The binder covered a surface of a DUF402 domain-containing protein formed by several strands and their adjoining loops, where prolines and aromatic side chains lay among charged residues. The starting design was a 67-residue minibinder with three helices.

Target sequence: MTAERARAARADPDRTSVQVEFRKYDGRLSARWTADRLGEDEHGVWLGTARGVAVEADAGGWTNRFAHVLLVPDGRWWTATFCAAPAPEVYCDVCTVPEWNADRTVLRTVDLDLDVVRSPGGEARLKDEDEFAEHRLTYGYPDDVVSRARRTAARLLEAARLDGHGTEPFVSAWRPWLDLVG

Starting design: MSIDELLEALYRRLKEAKRRAEESGSDALDEIPRAFFVMFELFQAYMYTDDEELEREIRRALEEMLQ

Structure prediction before any mutation:
Amino acid sequence: MTAERARAARADPDRTSVQVEFRKYDGRLSARWTADRLGEDEHGVWLGTARGVAVEADAGGWTNRFAHVLLVPDGRWWTATFCAAPAPEVYCDVCTVPEWNADRTVLRTVDLDLDVVRSPGGEARLKDEDEFAEHRLTYGYPDDVVSRARRTAARLLEAARLDGHGTEPFVSAWRPWLDLVG
Amino acid sequence: MSIDELLEALYRRLKEAKRRAEESGSDALDEIPRAFFVMFELFQAYMYTDDEELEREIRRALEEMLQ
């Protein structure tokens, strides 16, 4: 997965729409919206969402206020949202492995509460540990799910830091993809 | 000023404060990272709100941080 593959995806004049769906473990809809499939590289599939896109949720929908790209890795227990400052550049959701339907027009995942964010100032932190602890009990997360979620959050927290040369895709690999969102 | 403009102004101020602290060699700057995370929390509240009262509270907090 190289710059050539990303270039080929950017050259596609007709971007495919993808319905993205995040649910809570009990099945409640956290967010559903339509994104554009921008392409794919060694990190996974990149989905773009423009300002103004409507987002559905059981708790009440909203309108997307900031253009962003969502990275969907293959076989990983996370997704990452990337925005330009002053929005947080990196926002990772710990989730069940995202699942594509057969024609890759629908992406579904279950939010597992833990988030890793890198502030616009460059500091990273883990969020929503209290929510995770509560939902572990109320939703009945199996022990293997809890272990995976915690390990994933710890790895993301380390990877999101900008120490030394940093760790891609969190340093800059997202920037060309975000430039395609208008 | 819109909330978007207040967020941008706060970001620019915090980036400049960080730059100055780094140039002076100050090692006691827990306040700058904390301020960036307060800005993030206000950003996140703004992202999901349709409530005019909450928007007024967010604006007031941003304005206070810019004083």

All structures and outcomes were computed, and none was confirmed by experiment. Each mutant was made from, and compared with, the best design so far, termed the working design.

The first mutant was D4E/Y48L/E55D. D4 and E55 had formed salt bridges with target R51 and R65, respectively, and Y48 had rested against target W62. All told, it was predicted to bind about as well as the starting design, which was retained. All three interactions persisted, and E4 also reached target F66. Preserving charge and hydrophobic contact probably explained the tolerance.

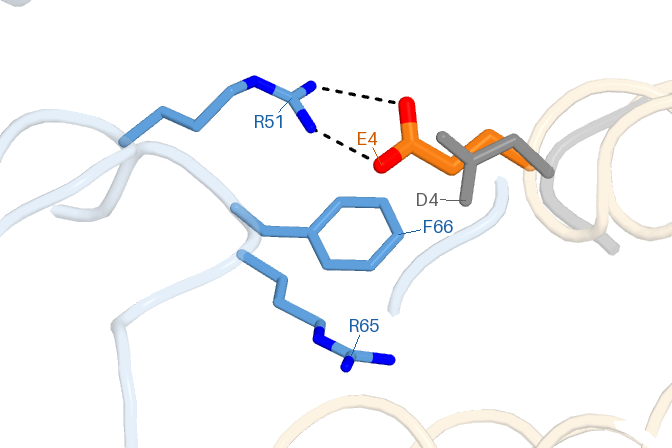
D4E near target R51, R65 and F66, with the old side chain gray, the new one orange and target residues blue. Here and below, any dashes link polar atoms that lie close in one sampled model; the text goes by what most predictions agree on, which may be fewer bonds.

L7Y/Y11K/F36Q altered residues that lay against the target's loops: L7 on P86, Y11 on A85, P86 and P120, and F36 on P120 and G121. These edits strongly disfavored predicted binding. No reliable pose emerged, but replacing two aromatic rings with flexible polar chains may have left the prolines poorly covered.

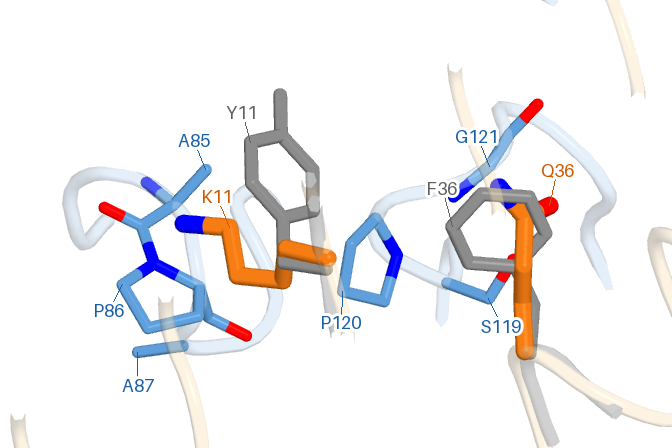
Y11K and F36Q, laid onto the earlier design's pose, near target A85, P86, P120 and G121.

In D4F/P33Y/F40Y, D4 had paired with target R51, P33 had touched target E123, and F40 had contacted target P88, Y91, V117 and K127. With these edits, the binder was predicted to rank below the working design. Its placement was uncertain, leaving the removal of the acid at position 4 as only one possible cause.

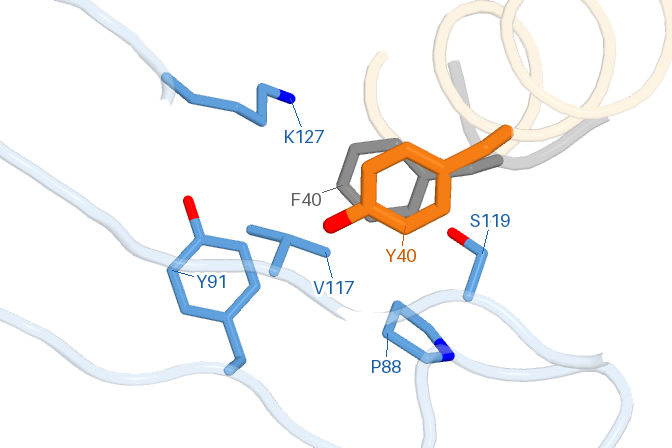
F40Y near target P88, Y91, V117 and K127.

L7A/F37R/Y48E replaced the side chains on target P86, the target's S119 and E123 to R125 stretch, and target W62, respectively. Carrying these edits, the binder was impaired in predicted binding and had no dependable pose. Each edit reduced hydrophobic surface, and R37 may also have been repelled by target R125.

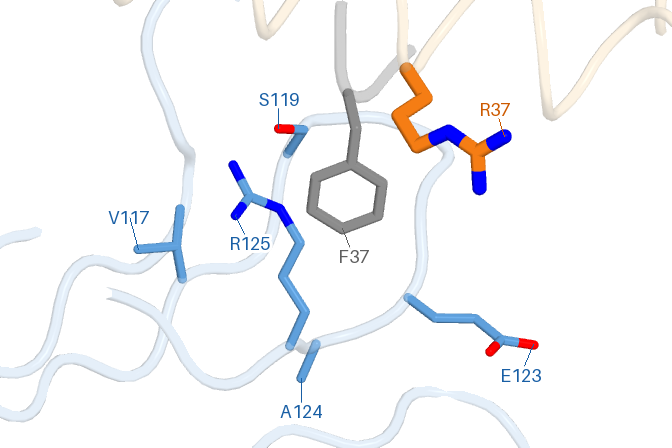
F37R near target S119, E123, A124 and R125.

D4E/P33I/D50N changed the partners of target R51 and E123, along with the loop residue D50, which only grazed target G61. The combination appeared highly beneficial to predicted binding and became the working design. E4 kept its salt bridge and added target F66, I33 lay against target E123, and N50 hydrogen-bonded to the target G61 backbone. Binder K18 gained a salt bridge to target E123, while binder E41 lost one to target K127. Since D4E had also occurred in a neutral mutant, the other edits probably contributed, although neither was isolated.

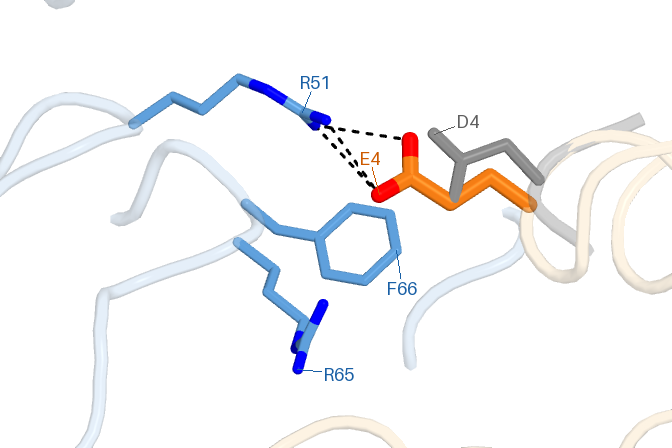
D4E near target R51, R65 and F66.

In E8L/F43I/N50F, E8 had barely reached target A85 and P86, F43 had lain against target F66, A87 and P88, and N50 had bonded to target G61. All told, this mutant was predicted to bind much more weakly. It could not be placed reliably. Isoleucine may have filled the space of the F43 ring poorly, and phenylalanine lacked the hydrogen-bonding amide of N50.

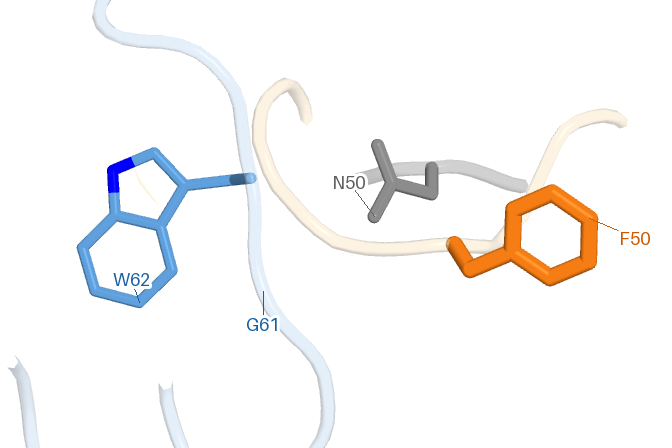
N50F, laid onto the earlier design's pose, near target G61 and W62.

F37W/F40D/Q44L lay along the second helix. F37 had contacted target S119, E123 and R125, F40 had contacted target P88, Y91, V117 and K127, and Q44 had hydrogen-bonded to target Y91 and K127. The edits favored predicted binding and were carried forward. D40 made a hydrogen bond to target S119 and a salt bridge to target R125, L44 covered target P88 and Y91, and W37 rested on target R125. Binder E41 now paired with target R125 and K127, although the K18 salt bridge was lost. The gain plausibly came from matching acids to the target's basic residues while leucine preserved nonpolar contact.

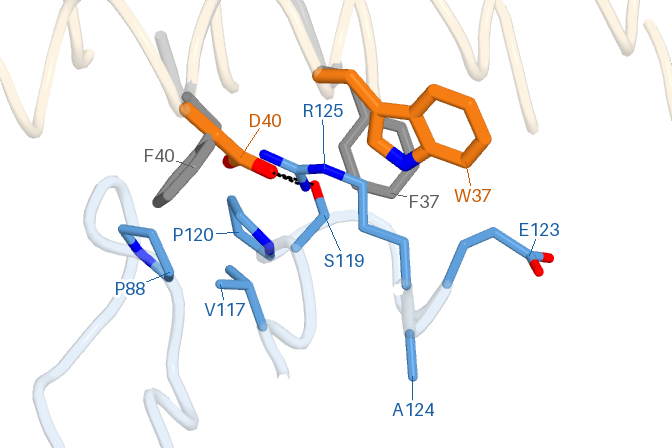
F40D and F37W near target P88, S119, E123 and R125.

In E4P/L7I/L44S, E4 had engaged target R51 and F66, L7 target P86, and L44 target P88 and Y91. With these edits, the binder was predicted to rank far below the working design. I7 still touched target P86, but P4 lost the salt bridge and S44 only brushed target Y91 and K127. Binder F36 and M39 also lost contact with target P120, suggesting a wider loosening.

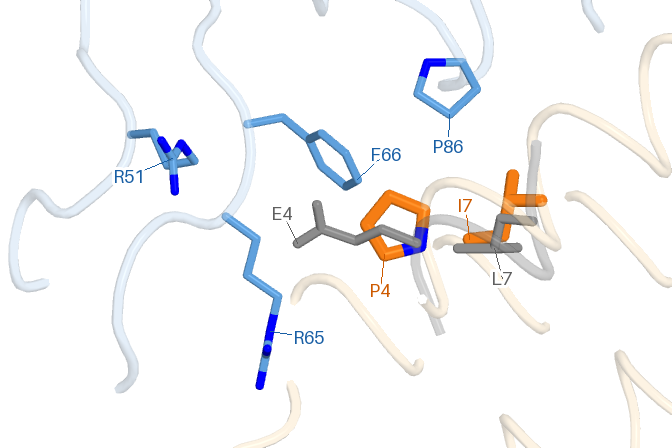
E4P and L7I near target R51, F66 and P86.

Y11K/F36K/E55D replaced the rings on target A85, P86, P120 and G121 and shortened the acid paired with target R65. Carrying these edits, the binder was severely impaired in predicted binding. D55 kept its salt bridge, but neither lysine packed against target P120, and binder K18 lost its hydrogen bond to the target G121 backbone. As E55D had been tolerated in the first mutant, loss of the rings was the likelier cause.

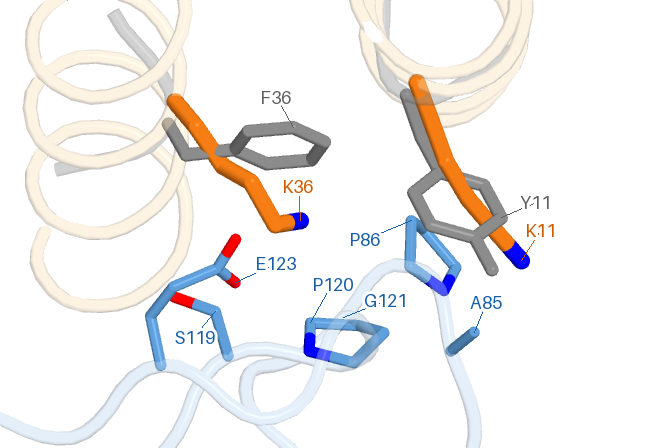
Y11K and F36K near target A85, P86, P120 and G121.

In D40H/Y46Q/M47R, D40 had bonded to target S119 and R125, Y46 had engaged target R65 and F66, and M47 had touched target F66. The edits appeared highly detrimental to predicted binding, and no trustworthy pose was obtained. Removing an acid and adding an arginine probably suited this arginine-rich surface poorly.

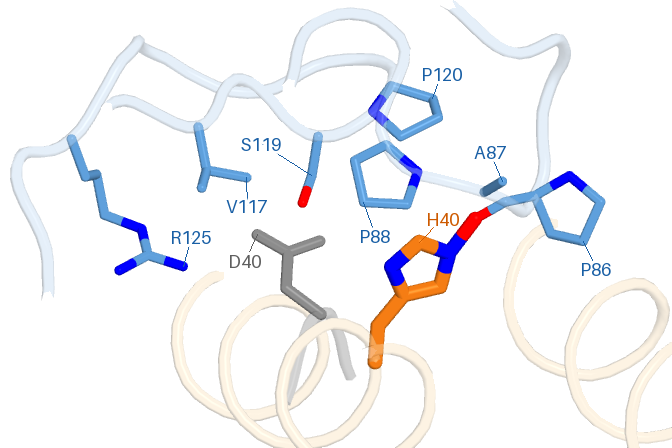
D40H near target P88, S119 and R125.

E4L/F36Y/E41L changed the acid paired with target R51, the ring on target P120 and G121, and the acid paired with target R125 and K127. All told, this mutant was predicted to bind far more weakly. Y36 retained the ring's contacts and L4 still touched target F66, but neither leucine could form a salt bridge. The lost charge pairing was the most evident explanation.

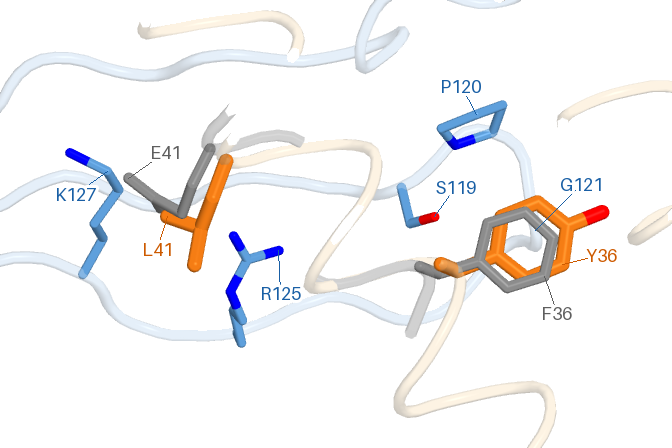
F36Y and E41L near target P120, G121, R125 and K127.

In E8A/E41S/Y48L, E8 had skimmed target A85 and P86, E41 had bridged target R125 and K127, and Y48 had touched target W62. These edits disfavored predicted binding. L48 kept its contact and A8 remained peripheral, whereas S41 barely reached target R125, again suggesting a need for the acid at position 41.

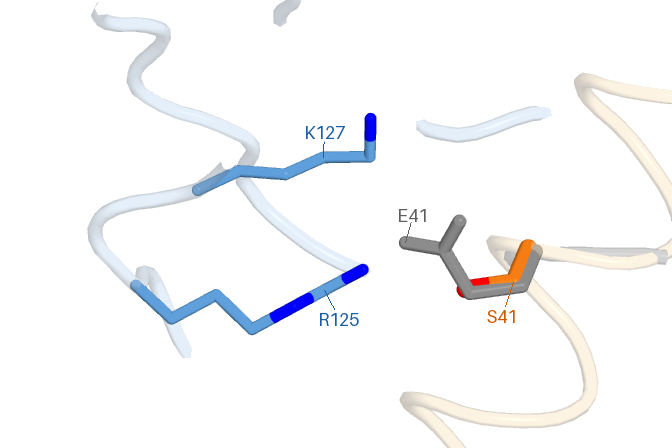
E41S near target R125 and K127.

E4K/E8Q/Y46E altered the partner of target R51, the marginal contact with target A85 and P86, and the tyrosine that lay on target R65 and F66 and hydrogen-bonded to the former. With these edits, the binder was predicted to rank far below the working design. E46 formed a salt bridge with target R65 but lost target F66, and K4 no longer paired with target R51. The new charge pair apparently could not offset those losses.

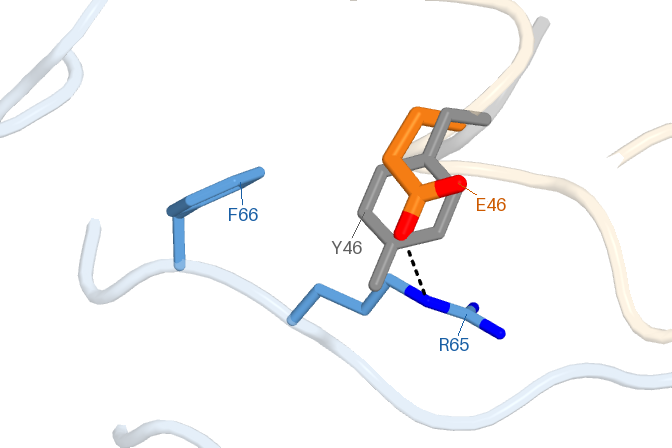
Y46E near target R65 and F66.

In Y11H/W37F/E55F, Y11 had covered target A85, P86 and P120, W37 had rested on target R125, and E55 had paired with target R65. Carrying these edits, the binder improved in predicted binding and became the working design. H11 kept the tyrosine's contacts, F37 regained target S119 and E123, and F55 packed against target R65. Binder M47 and N50 gained contacts with target W62, and M47 also reached target H68, while hydrogen bonds from Y46's side chain to target R65 and from N50 to target G61 disappeared. Broader packing may have outweighed the lost polar interactions.

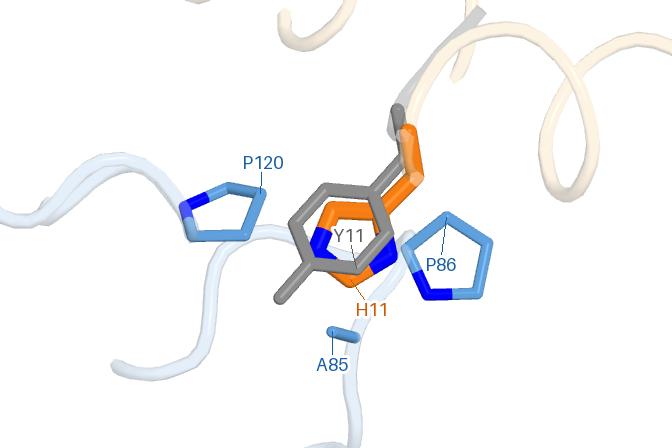
Y11H near target A85, P86 and P120.

In E4D/F37Q/N50H, E4 had engaged target R51 and F66, F37 target S119, E123 and R125, and N50 target W62 and, through a hydrogen bond, R65. The edits appeared detrimental to predicted binding. D4 kept only its salt bridge, Q37 touched only target R125, and H50 shifted its hydrogen bond to the target T63 backbone. Binder M47 also left target W62 and H68, so reduced packing was a plausible cause.

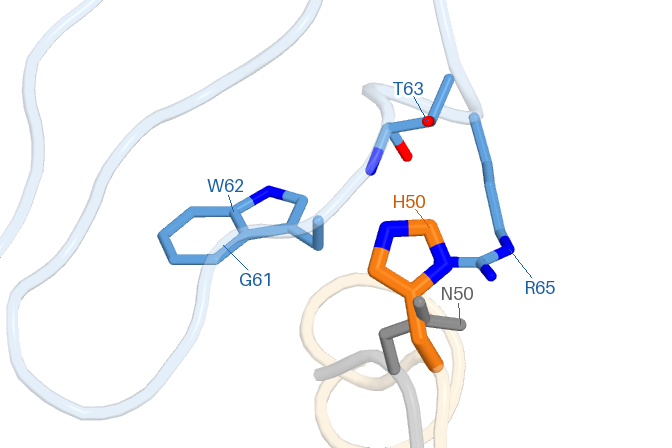
N50H near target G61, W62, T63 and R65.

In F43N/M47Q/N50Q, F43 had covered target F66 and P86 to P88, M47 had contacted target H68 and the W62 backbone, and N50 had engaged target W62 and R65. All told, this mutant was predicted to bind more weakly. Q50 preserved its contacts, and N43 and Q47 added hydrogen bonds to the target backbone. However, N43 lost target F66 and A87, and Q47 lost target H68, suggesting that the new bonds were a poor substitute for nonpolar packing.

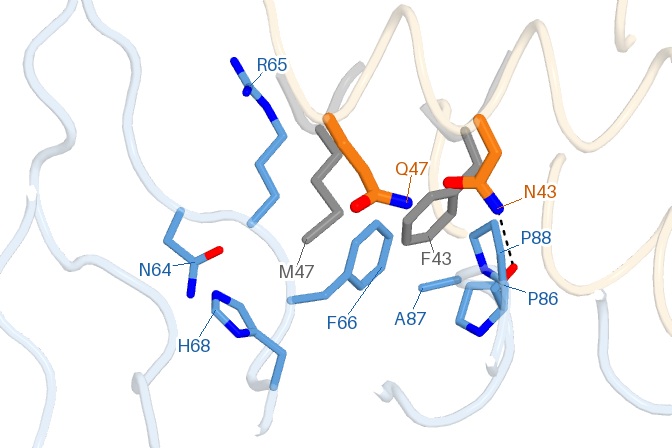
M47Q and F43N near target R65, F66, H68, P86 and P88.

The best design overall carried D4E/Y11H/P33I/F40D/Q44L/D50N/E55F, with position 37 restored to phenylalanine. It had a confidently modelled interface and was predicted to bind far better than the starting design.

Final design: MSIEELLEALHRRLKEAKRRAEESGSDALDEIIRAFFVMDELFLAYMYTNDEELFREIRRALEEMLQ

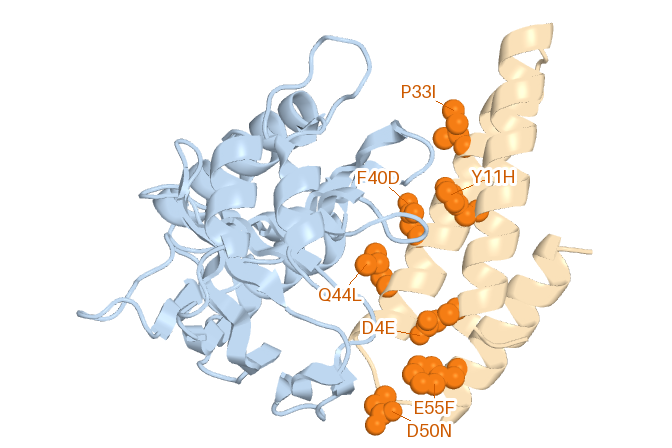
The final complex, with the target pale blue, the binder pale orange and side chains that differ from the start shown as orange spheres.

Because edits were always combined, preferences at single positions remained inferences. The predictions favored acids at binder positions 4, 40 and 41, facing target R51, R125 and K127, with aspartate at 40 also bonding to target S119. They favored rings at binder positions 11, 36 and 43 and leucines at 7 and 44 over the target's prolines and neighboring aromatics, together with an aromatic residue at 37 against target R125. Around target W62, R65 and F66, the preferred binder residues were Y46, M47 and N50, and phenylalanine could replace the acid at 55. The predictions argued against removing the acids at 4, 40 and 41 or exchanging the packing rings at 11, 36, 37, 43 and 46 for flexible polar or charged side chains, even where these offered a new hydrogen bond or salt bridge.